The target was a DUF2249 domain-containing protein from Pannonibacter.

Target sequence: MTVPQFETIPAIDVCGLPCVIRRALVCETFDALQPGGFFDLVNDRDPSPLKAQFAQRSVAGFTWDILESGPQIWRVRIGRP

Starting antibody Fv: VH: QVQLQESGPGLVKPSETLSLTCTVSGFSLIGQFLHWVRQAPGKGLEWLGVIISNIYRKYNTPFTSRLTISVDTSKNQFSLKLSSVTAADTAVYYCARLDSVNPDHWGQGTLVTVSS VL: EIVLTQSPDFQSVTPKEKVTITCRASQSVRNRLHWYQQKPDQSPKLLIKHATELESGIPSRFSGSGSGTDFTLTINSLEAEDAATYYCQQDKTSQYTFGQGTKLEIK

All structures and binding outcomes here were predicted by computation, and none was measured.

## Variant 1: H:Y56F/L:K92H

H:Y56, in CDR-H2, lay against target residues L17, P18 and I21, while L:K92, in CDR-L3, grazed G16. (H: and L: mark the heavy and light chains, each numbered sequentially; target residues have no prefix.) The predicted binding outcome, with the starting design as the baseline, was a loss.

H:F56 kept L17 and I21 but gave up P18, L:H92 made no lasting contact, and H:F33 came off L25. Thinner hydrophobic packing may explain the loss, though neither change was tested alone.

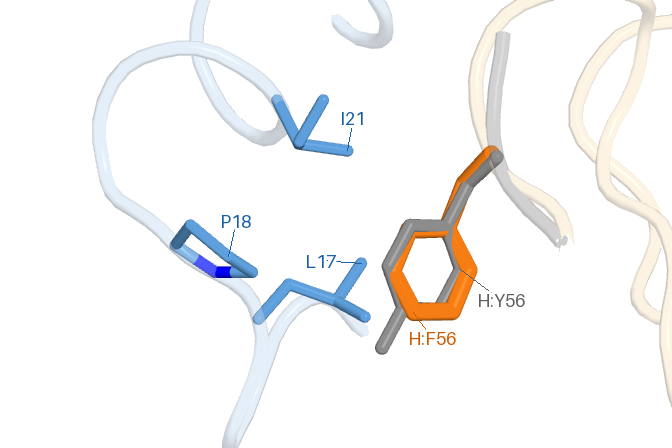
H:Y56F beside L17, P18 and I21, with the old side chain in gray, the new in orange and target residues in blue. The close-ups each come from a single predicted structure, whose polar contacts are dashed; only those that persist from model to model count as bonds in the text.

## Variant 2: H:I30P/H:S100Y

H:I30, in CDR-H1, rested on the helical residues E28 and A32, and H:S100, in CDR-H3, hydrogen-bonded to D13. The computed consequence for complex formation was unfavorable.

Proline retained only E28, and tyrosine found no stable partner. Contacts from H:I52 to L17 and H:Y56 to P18 also disappeared. The missing hydrogen bond or proline's restriction of the backbone could have been responsible.

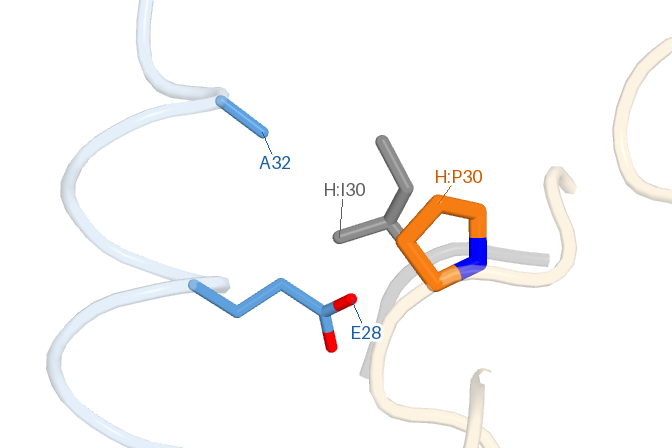
H:I30P with target residues E28 and A32.

## Variant 3: H:F27Y/H:I55V

H:F27, in CDR-H1, brushed F6 and E7, while H:I55, in CDR-H2, covered I21, A24 and E28. The pair of changes was expected to weaken binding.

H:Y27 had no consistent contact, and H:V55 met A24 and L25 but left I21 and E28. Valine, one carbon smaller, may have spanned this helix less well.

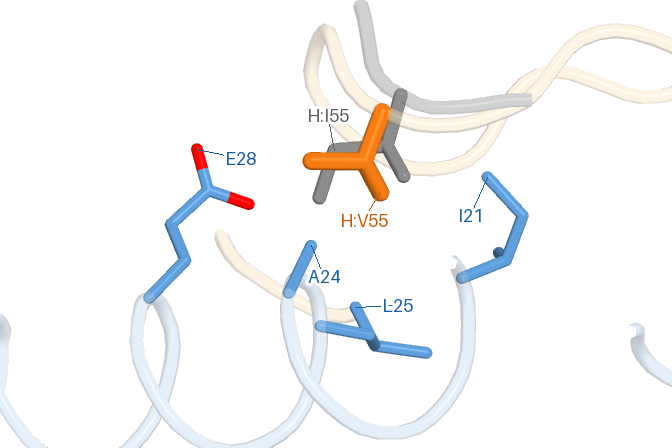
H:I55V among I21, A24, L25 and E28.

## Variant 4: H:I30R/H:K58E

H:I30 touched E28 and A32, whereas H:K58, in CDR-H2, had no regular partner on the target. Against the baseline, the modelled outcome was a loss.

Arginine lay along the same residues without forming a salt bridge to E28. H:E58 stayed unengaged, and H:F33 lost L25. These contacts did not reveal which change was costly.

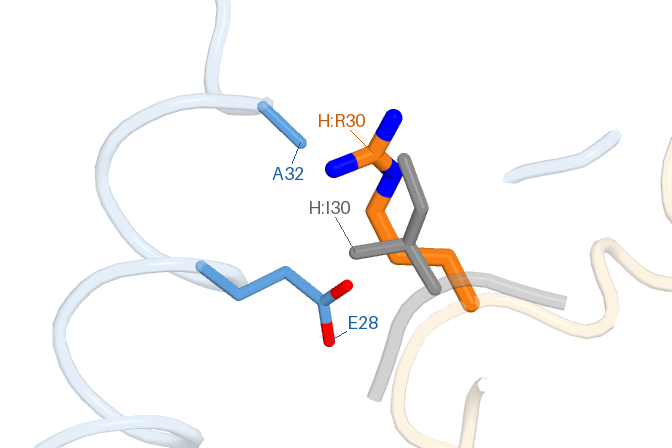
H:I30R next to E28 and A32.

## Variant 5: H:Q32H/H:F33N

In CDR-H1, H:Q32 leaned on I9, and H:F33 on L17 and L25. The predicted effect on complex formation was a gain, and this variant became the baseline.

The antibody shifted on the target. H:H32 settled on P10, and H:N33 lay against D13 and hydrogen-bonded to its backbone. H:G31 formed a backbone-to-backbone hydrogen bond with A11, H:F27 reached T8, and H:I52 traded L17 for I12. H:I30 and H:S53 both let go of E28. Hydrogen bonding along the target's strand plausibly outweighed the lost packing, but the credit belonged to the pair.

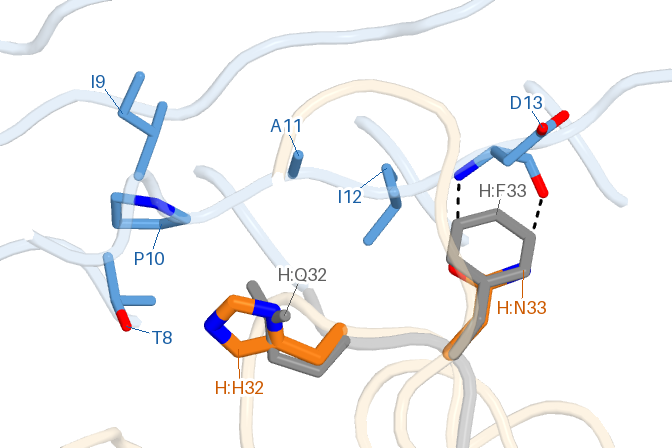
H:Q32H/H:F33N along T8 to D13, with the old binder laid onto the new pose.

## Variant 6: H:N33R/H:R97L

H:N33 held the D13 backbone, and H:R97, in CDR-H3, hydrogen-bonded to T8. Modelling suggested that these changes left binding about the same, so the baseline stood.

The pose moved again. H:R33 bonded to the backbones of D13 and C15 and made a salt bridge with D13, while H:I30 gained E28 and A32, and H:H32 took over I12 from H:I52. However, H:L97 was disengaged, H:F27 left T8, and the bond between H:G31 and A11 broke. The gains and losses apparently cancelled.

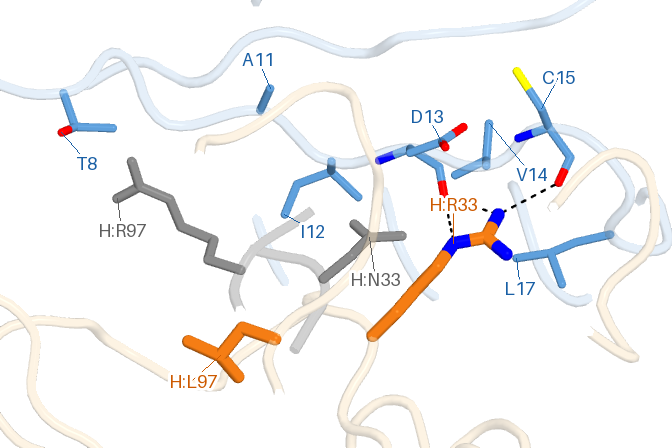
H:N33R/H:R97L with target residues including T8, A11, D13 and C15.

## Variant 7: H:I30R/H:R57T

H:I30 now only skimmed A32, and H:R57, in CDR-H2, made no sustained contact. The computed binding outcome relative to the baseline was a gain, and both changes were carried forward.

H:R30 made fuller contact with A32, while H:T57 remained uninvolved. A longer side chain may have suited the shifted pose. H:I30R had also been part of a predicted loss in variant 4, so the pose or the accompanying change probably mattered.

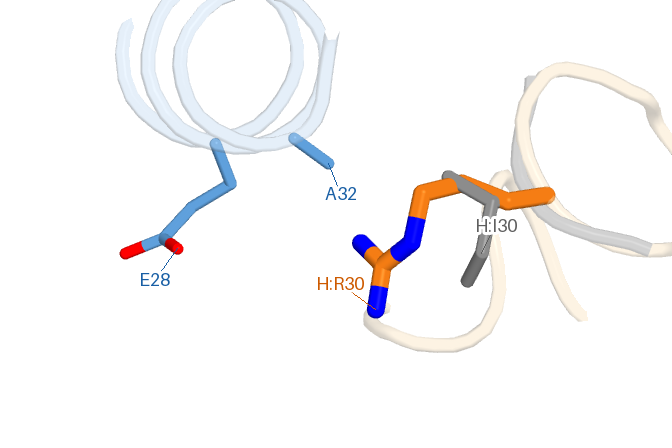
H:I30R near the helical residues E28 and A32.

## Variant 8: H:I55F/H:Y56I

H:I55 sat on L25 and E28, and H:Y56 spanned the hydrophobic patch of L17, I21 and L25. The modelled consequence for complex formation was a large loss.

H:F55 kept its partners and added A24, but H:I56 reached only I21. The likeliest explanation was that a branched aliphatic side chain could not cover the patch as a ring did, although the added bulk of H:F55 may have contributed.

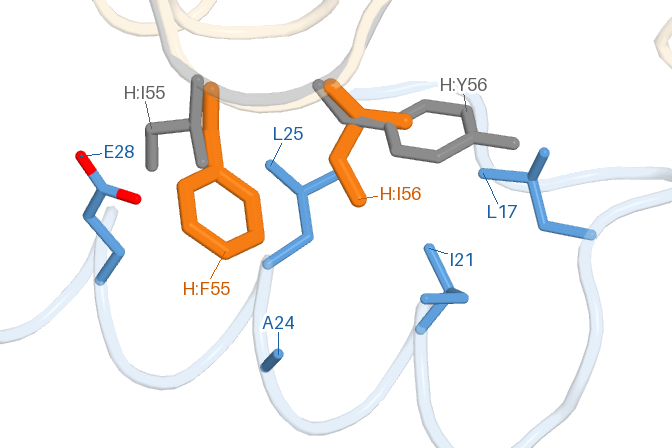
H:I55F/H:Y56I facing L17, I21, A24, L25 and E28.

## Variant 9: H:S53L/H:Y56V

In CDR-H2, H:S53 hydrogen-bonded to T29, and H:Y56 covered L17, I21 and L25. The prediction was that these changes greatly weakened binding.

The complex could not be modelled reliably, so there were no new contacts to interpret. On chemical grounds, leucine lacked the hydroxyl for T29 and valine lacked the ring's reach, and either might have hurt.

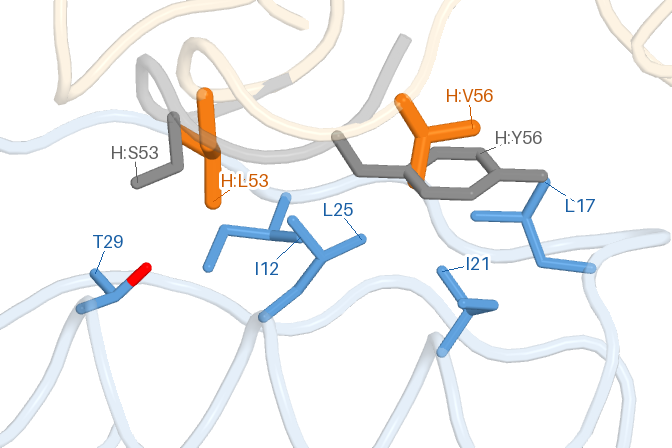
H:S53L/H:Y56V with I12, L17, I21, L25 and T29.

## Variant 10: H:V101Y/L:S56L

H:V101, in CDR-H3, nestled among I9, A11 and R75, while L:S56, in CDR-L2, had no stable contact. Compared with the baseline, the predicted outcome was a large loss.

H:Y101 kept R75 but left I9 and A11 for V42, and L:L56 grazed F6. L:R30 gained a hydrogen bond to the Q72 backbone, while L:N31 lost Q72 and L:R32 lost C15. Tyrosine was probably too large for the space valine had filled.

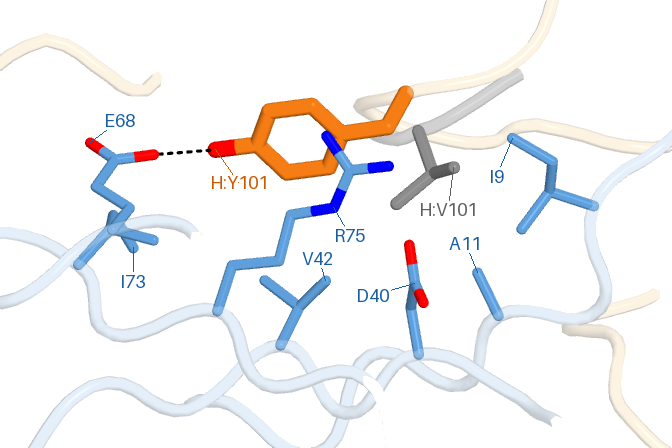
H:V101Y amid target residues including I9, A11, V42 and R75.

## Variant 11: H:G31D/H:S53G

H:G31 paired with A11 through its backbone, and H:S53 bonded to T29. The computed effect on complex formation was negligible, and neither change was kept.

H:D31 preserved the backbone bond and added contact with P10. H:G53 lost T29 and only brushed I12 and L25, and H:Y56 slipped off L25. Either the T29 bond mattered little or the new packing compensated.

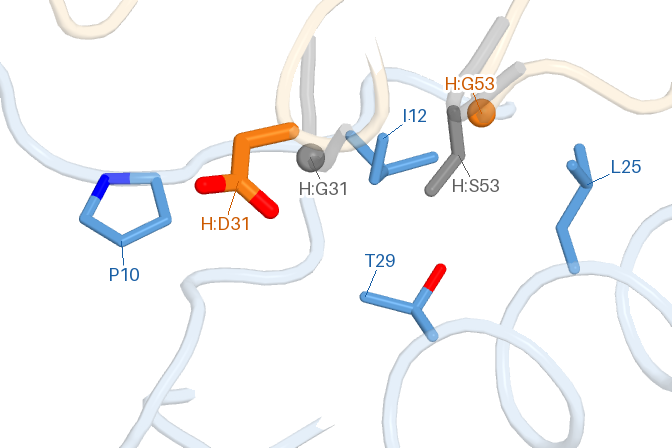
H:G31D/H:S53G beside P10, I12, L25 and T29.

## Variant 12: H:R30K/L:D91S

H:R30 rested on A32, and L:D91, in CDR-L3, held its negative charge close to that of D13. These changes were expected to strengthen binding, and both entered the baseline.

H:K30 kept A32, L:S91 lightly touched C15, and L:S94 gained contact with L17. Relief of repulsion from D13 was the most plausible reason, though the serine was never tested alone.

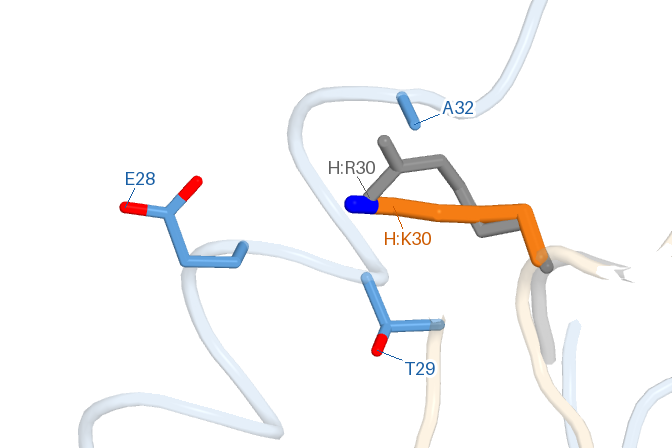
H:R30K alongside E28, T29 and A32.

## Variant 13: H:Y56F/H:D99F

H:Y56 lay across L17, I21 and L25, and H:D99, in CDR-H3, just reached A11. The modelled binding outcome was a wash, and the baseline was retained.

H:F56 covered the same patch, and H:F99 found no lasting partner. H:S100 gained a hydrogen bond to D13, and H:N102 met T8. In this pose the ring of H:Y56 seemed to matter more than its hydroxyl; the predicted loss in variant 1 had involved another pose and another accompanying change.

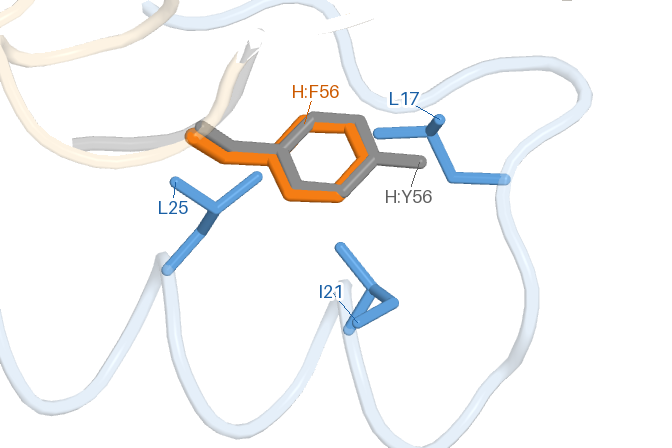
H:Y56F with L17, I21 and L25.

## Variant 14: H:H32A/H:I52Y

H:H32 sat against P10, and H:I52, in CDR-H2, bridged I12 and L25. The predicted consequence for complex formation was a large loss.

H:A32 fell out of contact, and H:Y52 exchanged I12 for L17. The bond from H:G31 to A11 vanished, as did the packing of H:F27 against T8 and H:N33 against D13. New contacts from H:I55 to A24, H:S100 to D13 and H:N102 to T8 apparently could not compensate. Either change might have loosened CDR-H1 from the strand.

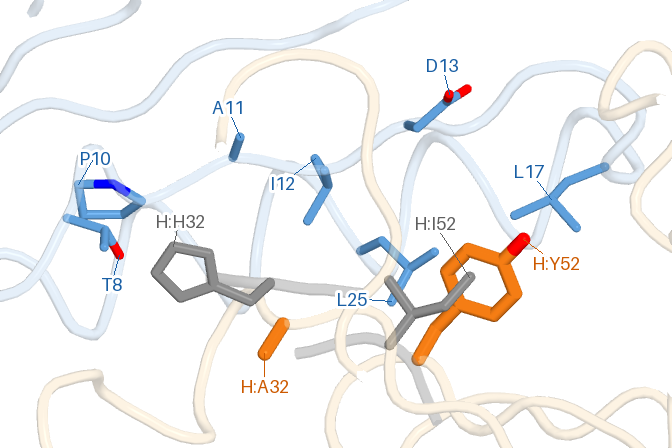
H:H32A/H:I52Y with target residues including P10, I12, L17 and L25.

## Variant 15: H:V101W/L:H50M

H:V101 contacted I9, A11 and R75, while L:H50, in CDR-L2, skimmed I73. Modelling indicated that this pair weakened binding severely.

H:W101 lay on V42, I73 and R75, L:M50 settled against I73, and H:H32 lost P10. Like tyrosine in variant 10, tryptophan gave up I9 and A11, which supported the inference that this site had little room for a ring.

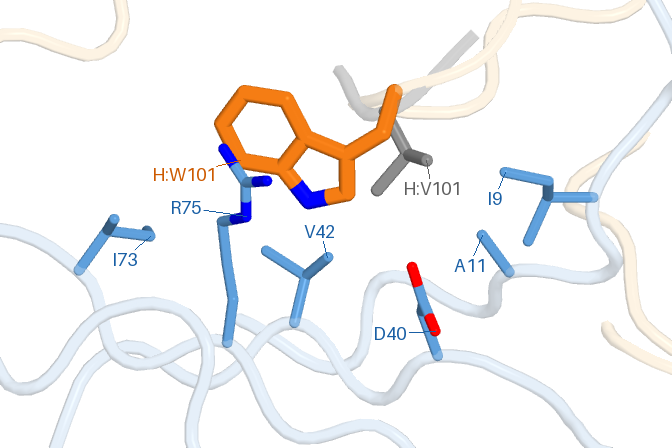
H:V101W among I9, A11, D40, V42, I73 and R75.

## Variant 16: H:H32Y/H:N102E

H:H32 rested on P10, and H:N102, in CDR-H3, hydrogen-bonded to the I9 backbone. Set against the baseline, the computed outcome was a large loss.

H:Y32 kept P10, but H:E102 merely grazed T8. H:F27 and H:R97 lost T8, and H:V101 lost I9, although H:K30 gained a salt bridge with E28. Glutamate's inability to donate a hydrogen bond as asparagine did may have released this target loop, but the larger ring of H:Y32 could not be ruled out.

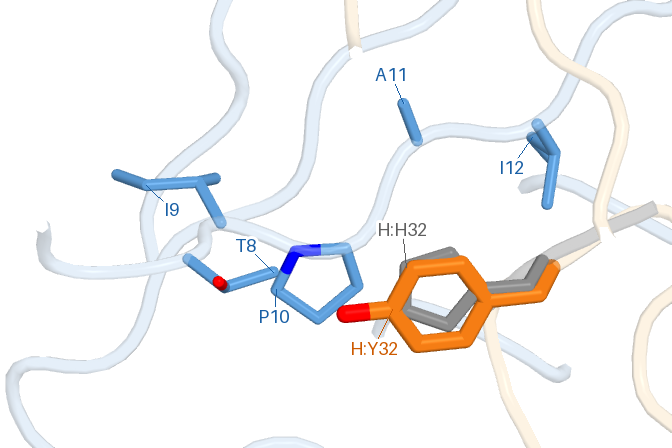
H:H32Y beside target residues T8 to I12.

## The best design and what the predictions favored

The best design was variant 12, carrying H:I30K/H:Q32H/H:F33N/H:R57T/L:D91S. It was predicted to bind far better than the start, and its interface was modelled with confidence.

Final sequence: VH: QVQLQESGPGLVKPSETLSLTCTVSGFSLKGHNLHWVRQAPGKGLEWLGVIISNIYTKYNTPFTSRLTISVDTSKNQFSLKLSSVTAADTAVYYCARLDSVNPDHWGQGTLVTVSS VL: EIVLTQSPDFQSVTPKEKVTITCRASQSVRNRLHWYQQKPDQSPKLLIKHATELESGIPSRFSGSGSGTDFTLTINSLEAEDAATYYCQQSKTSQYTFGQGTKLEIK

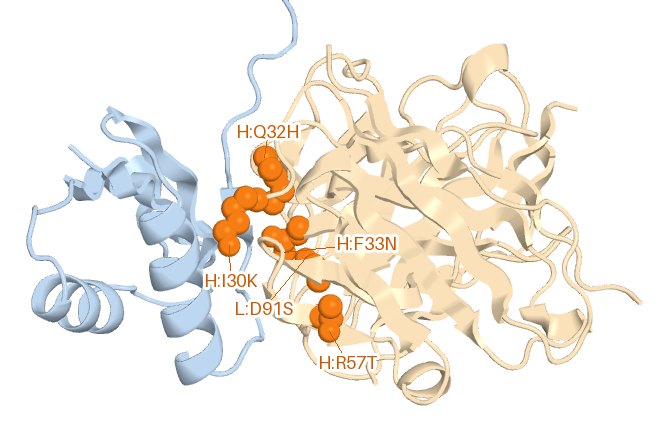
The whole final complex, with the target in pale blue, the binder in pale orange and side chains that differ from the start as orange spheres.

The predictions favored a binder that followed the target from T8 to D13 and hydrogen-bonded to its backbone. The amides of H:N33 and H:N102 held D13 and I9, and the H:G31 backbone held A11. Around them, H:F27 and H:R97 engaged T8, the ring of H:H32 covered P10, and the aliphatic H:I52 and H:V101 fitted against I12 and A11, respectively.

The patch of L17, I21 and L25 favored an aromatic ring at H:56, with H:I55 alongside. Lysine or arginine at H:30 reached A32, and a small residue appeared to suit H:53. Near D13, the preferred design combined a salt bridge from L:R32 with a neutral side chain at L:91.

The predictions argued against large rings at H:101, branched aliphatic residues at H:56, and the pairs H:H32A/H:I52Y and H:H32Y/H:N102E. Because every variant carried two changes, each preference at a single position remained an inference.